A nanobody against a PqqD family protein

The binder covered a patch of a PqqD family protein from Halioglobus sp. where an exposed strand ran beside helices. The strand offered backbone hydrogen bonds, and the helices offered a hydrophobic pocket bordered by acidic side chains. All structures and binding outcomes here were computed by a model, and none came from an assay.

Target sequence: MPEAESRDRIALSSRLRHRAVGDEGVLVHLDSGRVIVVNEVGLFIIQQLAKPISRADLVQAVVDEFEVGPQEAERDMECFLDELGGEQLLAADATDPVQ

Starting nanobody: QVQLVESGGGLVQAGGSLRLSCAASGSPVSLLTIGWYRQAPGKQREVVATSDRGGRTNYADSVKGRFTISRDNDKNTVDLQMNNLKPEDTADYYCRALERLDPFASRLYWGQGTQVTVSS

The two are predicted to dock like this:
């Protein structure tokens, strides 16, 4: 197999559990016990992160699904992903699934 | 970090009243969406009343006209006034807060609950 590229991909932490509740989602970090509720767009993003995905592809998926402006989607996505990272809900290193 | 502490539960006869209080710390209540939930023995937890950050309230049909949710920004509390109580109101009552993080996510907090028993 070719060596991993330097592309960054984003994936959920193995310590995250999530469940859809209607159009919303509930996220739980197994180690901290913190609970985060996400709206319809957030739930969609979490579902896309079931497998590693680039930030650009994730933004495009949101734009396609919700017909939002791409610049707004990028800003909101960046804020959302930063918050998830700060809550340790993203994998620390998901730059290639060669692990 | 937001913490929630409920108080005011107890034993009351049918037709009586109780006032539950949810004291918040770590955030002004004006920045939180806060609600009261309850769970009777053997049942799923259900919403009773909610108050969003804009002050809009919503009530379960079973409590409309009897229960009133209110905020006190000075005391940093959200109270549930429960009037004309019925035996079916017997439950553990929980305060829940949502702290907005970003346009897609909120952090969820629960209090430890307070028991309400309404006797016939």
């Amino acid at each position: 197999m070719p060596e991993a590229e330097s592309r960054d991909r984003i994936a959920l932490s193995s310590r995250l559990r999530h469940r859809a509740v209607g159009d919303e989602g509930v996220l739980v970090h197994l180690d901290s016990g913190r609970v985060i509720v996400v709206n319809e767009v957030g739930l969609f993003i979490i579902q896309q992160l079931a497998k590693p995905i680039s930030r650009a592809d994730l933004v495009q998926a949101v734009v396609d699904e919700f017909e939002v402006g791409p610049q707004e989607a990028e800003r909101d996505m960046e804020c959302f992903l930063d918050e998830l990272g700060g809550e340790q809900l993203l994998a620390a290193d998901a730059t290639d699934p060669v692990q | 970090q937001v913490q929630l502490v409920e108080s005011g539960g107890g034993l009351v006869q049918a037709g009586g009243s109780l006032r539950l209080s949810c004291a918040a710390s770590g955030s002004p209540v004006s920045l939180l969406t806060i609600g009261w939930y309850r769970q009777a023995p053997g049942k799923q937890r259900e919403v009773v009343a909610t108050s969003d950050r804009g002050g809009r309230t919503n009530y379960a049909d079973s409590v409309k006209g009897r229960f009133t949710i209110s905020r006190d920004n000075d005391k940093n509390t959200v109270d549930l006034q429960m009037n004309n109580l019925k035996p079916e109101d017997t439950a553990d009552y929980y305060c829940r807060a949502l702290e907005r993080l970003d346009p897609f996510a909120s952090r969820l907090y629960w209090g430890q609950g307070t028991q309400v028993t309404v006797s016939s």

Numbering is sequential along each chain and follows no antibody scheme. The starting nanobody engaged the target through its CDR3 loop. Binder F104, S106 and L108 paired backbone to backbone with target N39, V37 and V35, respectively, while the F104 ring lay in the pocket. Each trial altered the best design so far, called the incumbent.

Trial 1. L98->I + D102->A + L108->V was predicted to impair binding severely. In the incumbent, binder L98 rested on target V37, D102 on target F80, and L108 on target V35 and V37. The variant could not be placed reliably, so the loss could not be traced to any one change.

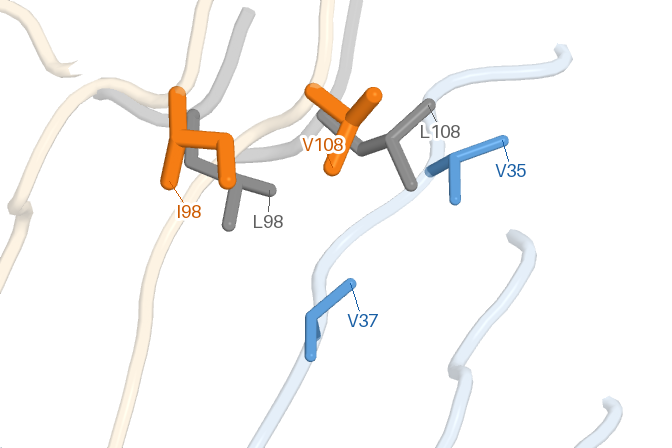
L108->V and L98->I beside target V35 and V37, with old side chains in gray, new ones in orange and target residues in blue. Only one of the repeated predictions is pictured each time, with dashes for its possible hydrogen bonds; only those that persist from model to model count as bonds in the text.

Trial 2. With S106->W, the nanobody was predicted to bind far worse. The serine's backbone had hydrogen-bonded to target V37, and no dependable pose emerged with tryptophan. A large indole may be hard to fit beside the paired strands, although no contact demonstrated a clash.

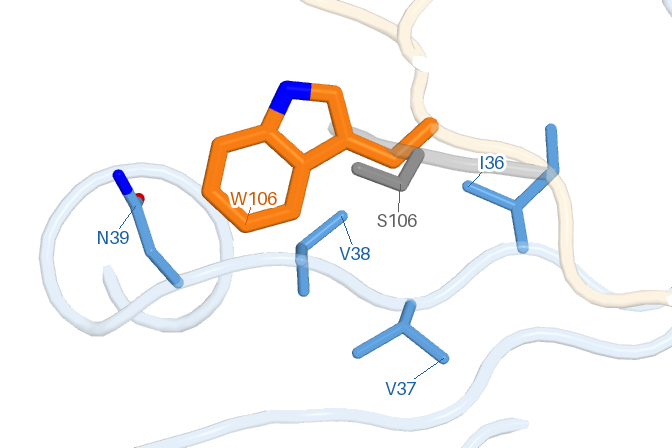
S106->W laid onto the incumbent's pose, near target I36, V37, V38 and N39.

Trial 3. R107->L was predicted to destabilize the complex greatly. The arginine had formed a salt bridge with target E87, despite lying near the like charge of target R34. The variant's placement was uncertain, but leucine can offer neither neighbour a polar interaction and probably suited this charged spot poorly.

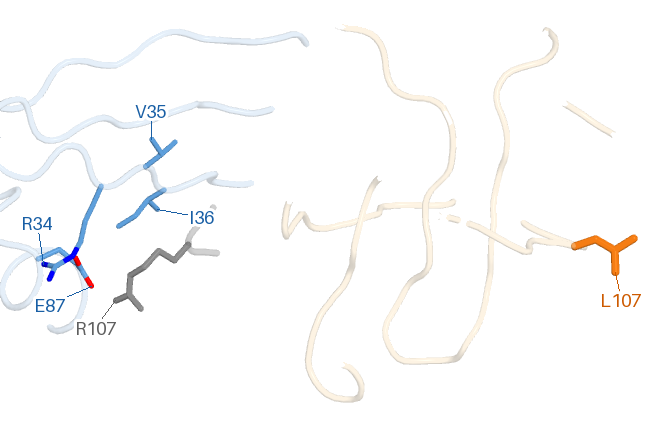
R107->L laid onto the incumbent's pose, near target R34, V35, I36 and E87.

Trial 4. The L101->Y variant was predicted to bind worse. Leucine had lain against target E83, and tyrosine kept that contact while also reaching target I36. The contacts did not explain the decline, a reminder that touching more of the target need not help.

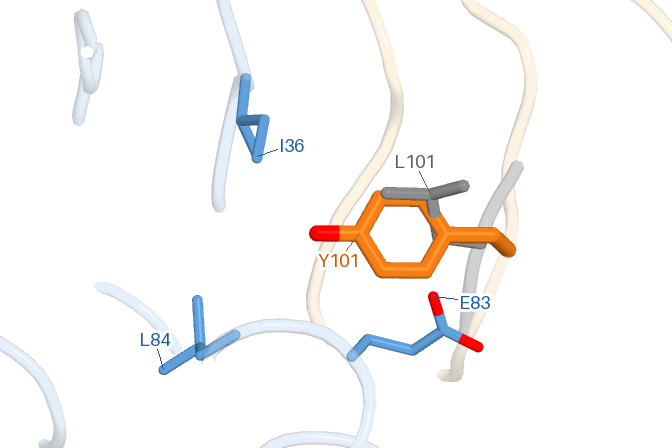
L101->Y with target I36, E83 and L84.

Trial 5. L108->F was predicted to impair binding sharply. Leucine had paired its backbone with target V35 and laid its side chain across target V35 and V37. Phenylalanine gave no trustworthy pose, perhaps because a rigid ring fitted poorly over those valines despite being hydrophobic.

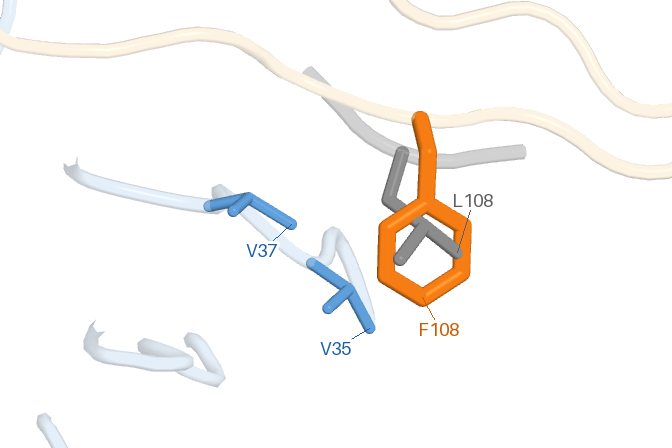
L108->F with target V35 and V37.

Trial 6. F104->V was predicted to make binding much worse. The ring had nestled among target N39, V41, G42, I45, D76 and F80, whereas the valine variant found no convincing position. A short, branched side chain probably could not fill the space over target G42, where the absence of a side chain leaves room.

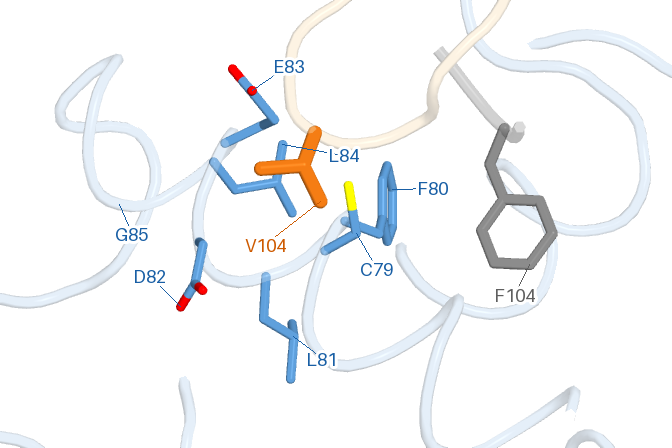
F104->V laid onto the incumbent's pose, with target C79 through G85.

Trial 7. F104->Y was predicted to improve binding, and this variant became the incumbent. Tyrosine preserved the backbone bond to target N39 and the packing against target V41, G42, I45, D76 and F80, though it no longer packed against N39. Its hydroxyl may have suited the pocket's polar rim, but no new hydrogen bond appeared to confirm that.

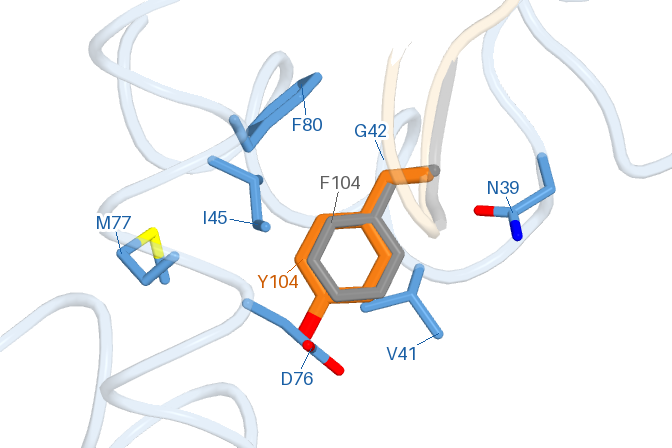
F104->Y among target N39, V41, G42, I45, D76, M77 and F80.

Trial 8. Together, L98->Y + D102->A + Y104->F were predicted to destabilize the complex severely. Binder L98 had touched target V37, D102 had touched target C79 and F80, and Y104 had filled the pocket. No reliable pose remained. Restoring phenylalanine undid the previous gain, but the size of the loss suggested that the other changes contributed.

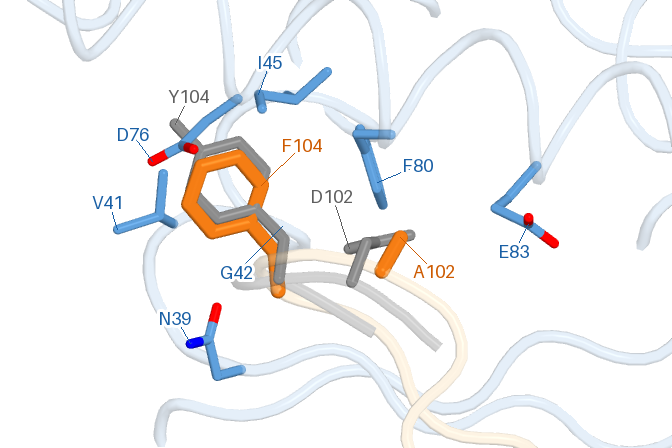
Y104->F and D102->A with target N39, G42, D76, F80 and E83.

Trial 9. The combination L98->Y + L101->V + S106->G was predicted to bind far worse. The original residues had met target V37, E83 and the V37 backbone, respectively, and the variant's contacts could not be established. Altered packing and a more flexible loop were both plausible causes that this trial could not separate.

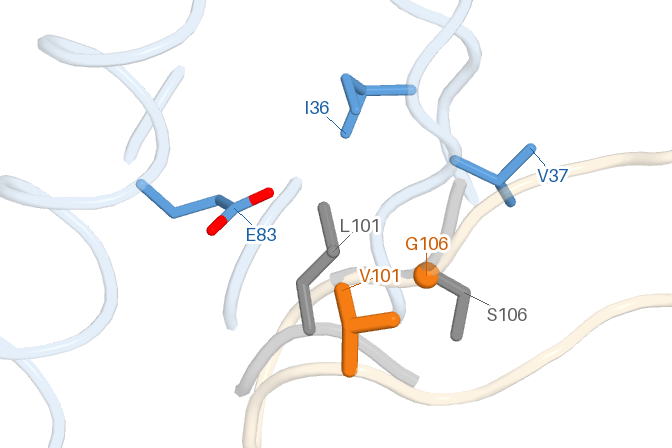
S106->G and L101->V with target I36, V37 and E83.

Trial 10. L32->Y + L98->E + Y104->F was predicted to impair binding greatly. Binder position 32, in CDR1, made no lasting contact before or after, and F104 retained the tyrosine's contacts. Binder E98, however, lost the leucine's hold on target V37. A carboxylate is a poor partner for valine, making that change a likely but unproven contributor.

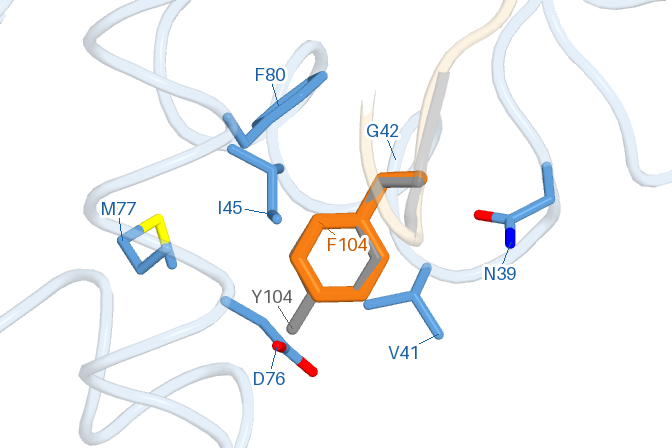
Y104->F among target N39, V41, G42, I45, D76, M77 and F80.

Trial 11. With Y104->V + R107->G + L108->N, the nanobody was predicted to bind much worse. The changes removed the pocket's aromatic ring, the charge that paired with target E87, and the leucine covering target V35 and V37. No credible pose resulted. Valine at binder position 104 had fared badly alone and may have been enough here.

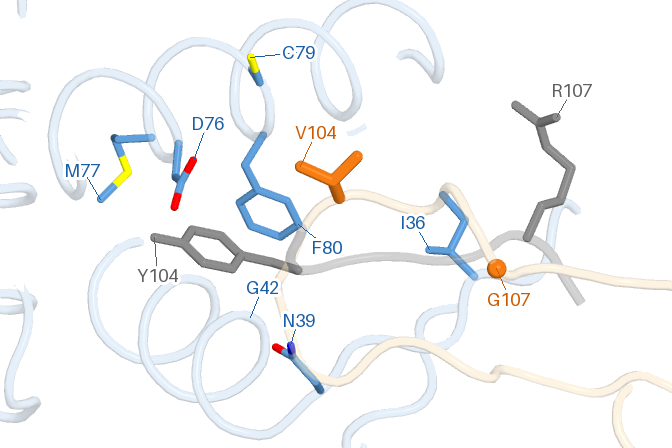
Y104->V and R107->G with target I36, N39, G42, D76 and F80.

Trial 12. L101->M + S106->Y + L108->V was predicted to destabilize the complex. Methionine kept target E83 and added I36, while tyrosine kept the backbone bond to target V37 and also packed against that residue. Binder V108 still bonded to and touched target V35, but both it and binder L98 lost target V37. The tyrosine may have displaced them, although its presence showed that position 106 could accommodate a ring.

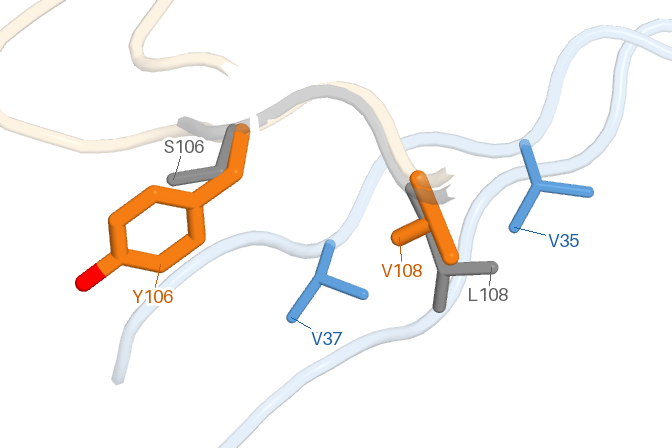
L108->V and S106->Y with target V35 and V37.

Trial 13. R100->Q + D102->T + Y104->G was predicted to impair binding severely. Binder R100 had no persistent partner, D102 had leaned on target C79 and F80, and Y104 had occupied the pocket. The variant could not be positioned with confidence. Emptying the pocket with glycine was the likeliest cause, though that change was not tested alone.

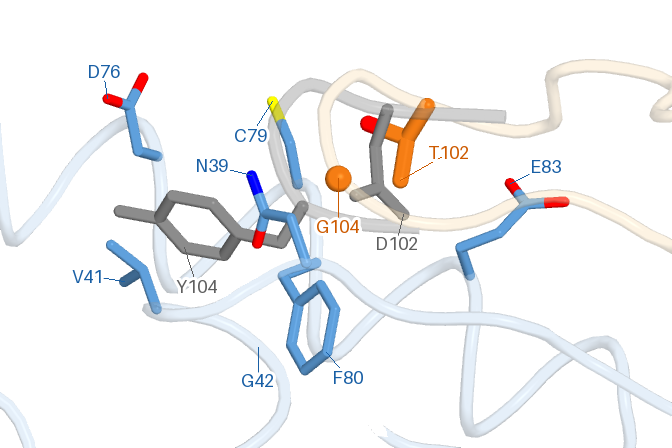
Y104->G and D102->T with target N39, G42, D76, C79, F80 and E83.

Trial 14. The single change L98->A was predicted to make binding far worse. Leucine had packed against target V37, and alanine made no stable contact. Its methyl group was presumably too short to reach, suggesting that this modest hydrophobic contact mattered considerably.

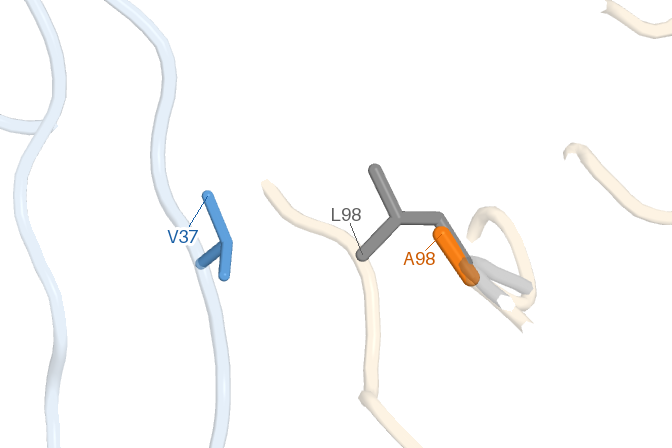
L98->A beside target V37.

Trial 15. With L98->Y, the nanobody was predicted to bind worse. Tyrosine still touched target V37, as leucine had, which may be why it cost less than alanine. The remaining loss was not evident from the contacts, although a flat ring might fit the valine less closely.

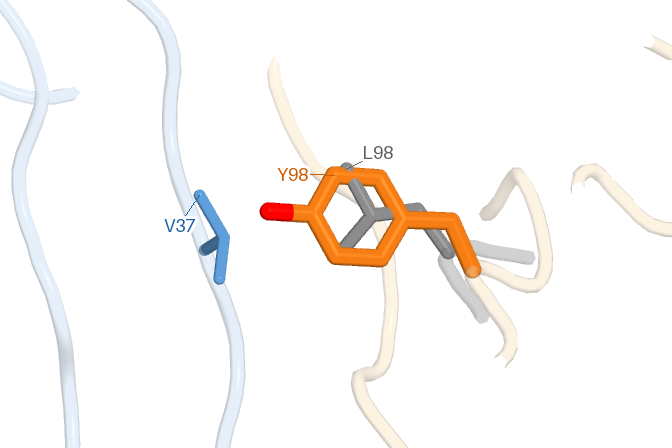
L98->Y beside target V37.

Trial 16. S106->G was predicted to destabilize the complex greatly. Serine had bonded to target V37 through its backbone, which glycine could also do in principle, yet the variant had no well-defined pose. Glycine's flexibility may have made the extended shape needed for strand pairing harder to hold.

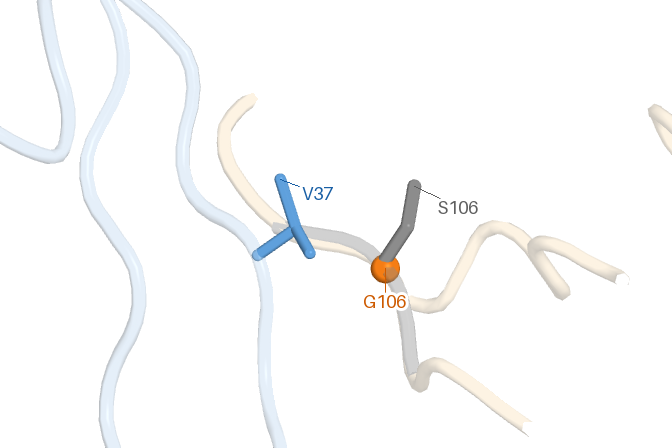
S106->G beside target V37.

Trial 17. D102->T + R107->T + L108->A was predicted to improve binding, and all three changes joined Y104 in the new incumbent. Binder T102 kept target C79 and F80 and added E83. Binder T107 exchanged the salt bridge to target E87 for a hydrogen bond to target R34. Binder A108 gave up target V35 and only grazed V37, while binder R96 gained a salt bridge to target E24. Removing a negative charge near target E83 and a positive one near target R34 may have eased repulsion, but no single change could be credited.

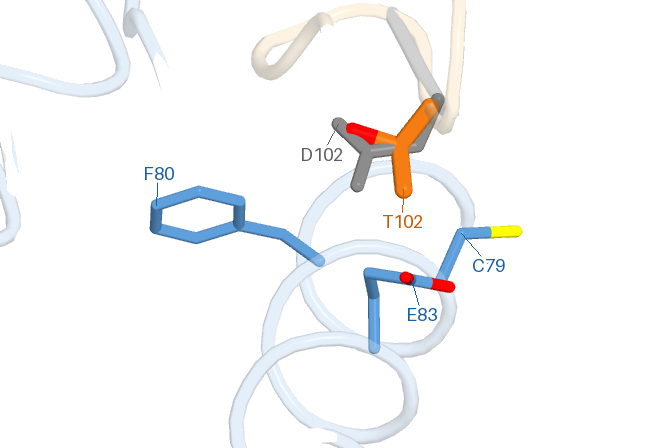
D102->T with target C79, F80 and E83.

Trial 18. L98->I was predicted to impair binding sharply. Unlike leucine, isoleucine did not stay in contact with target V37. Binder R96 also lost its bridge to target E24, and binder T107 switched its hydrogen bond from target R34 to the backbone of target V35. Moving a side-chain branch closer to the backbone apparently disturbed the neighbouring interface as well.

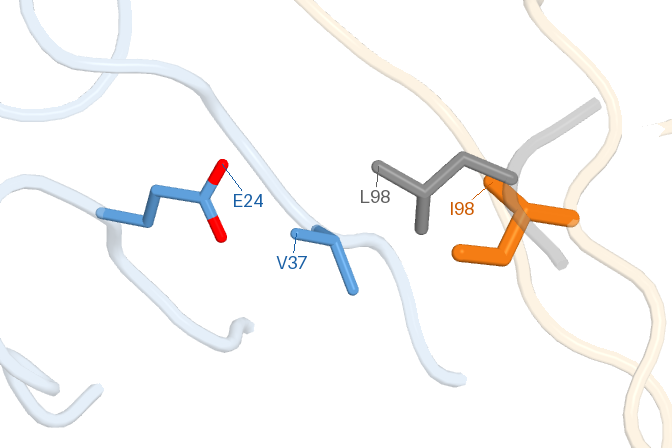
L98->I with target E24 and V37.

Trial 19. The L98->F variant was predicted to bind far worse. The leucine's contact with target V37 disappeared, as did the bridge between binder R96 and target E24. A new hydrogen bond from binder T107 to the backbone of target V35 did not compensate. Position 98 seemed to require leucine's shape as well as its hydrophobicity.

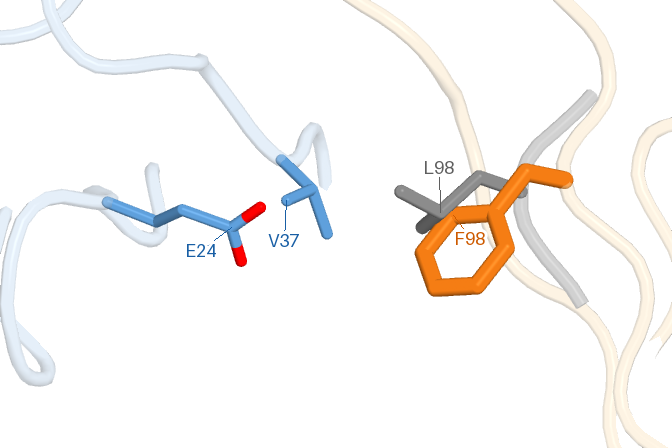
L98->F with target E24 and V37.

The best design overall came from trial 17. It carried D102->T + F104->Y + R107->T + L108->A, had a confidently modelled interface, and was predicted to bind far better than the starting nanobody.

Final nanobody: QVQLVESGGGLVQAGGSLRLSCAASGSPVSLLTIGWYRQAPGKQREVVATSDRGGRTNYADSVKGRFTISRDNDKNTVDLQMNNLKPEDTADYYCRALERLTPYASTAYWGQGTQVTVSS

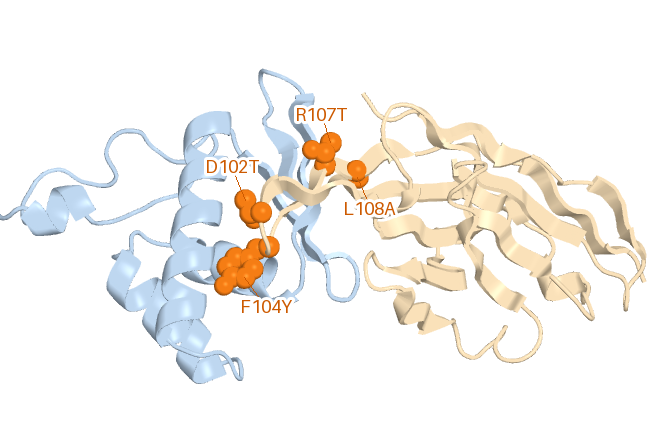
The whole final complex, with the target in pale blue, the binder in pale orange and the side chains that differ from the start as orange spheres.

The predictions favored a CDR3 that paired with the target's exposed strand and set an aromatic ring among target V41, G42, I45, D76 and F80. Tyrosine served best at binder position 104, followed by phenylalanine. Binder position 98 favored leucine against target V37, and position 106 favored serine for backbone pairing with the same residue. Leucine remained preferred at binder position 101, against target I36 and E83. Binder P103, at target N39 and D76, and A105, at target F80, supported the interface but were never varied.

Around that core, the predictions favored small, neutral, polar threonines at binder positions 102 and 107 with alanine at 108, as a set, accompanied by a salt bridge from binder R96 to target E24. In the binder, they argued against small residues at 104, glycine or tryptophan at 106, leucine at 107, tyrosine at 101, phenylalanine at 108, and every replacement tried for L98, even one as similar as isoleucine.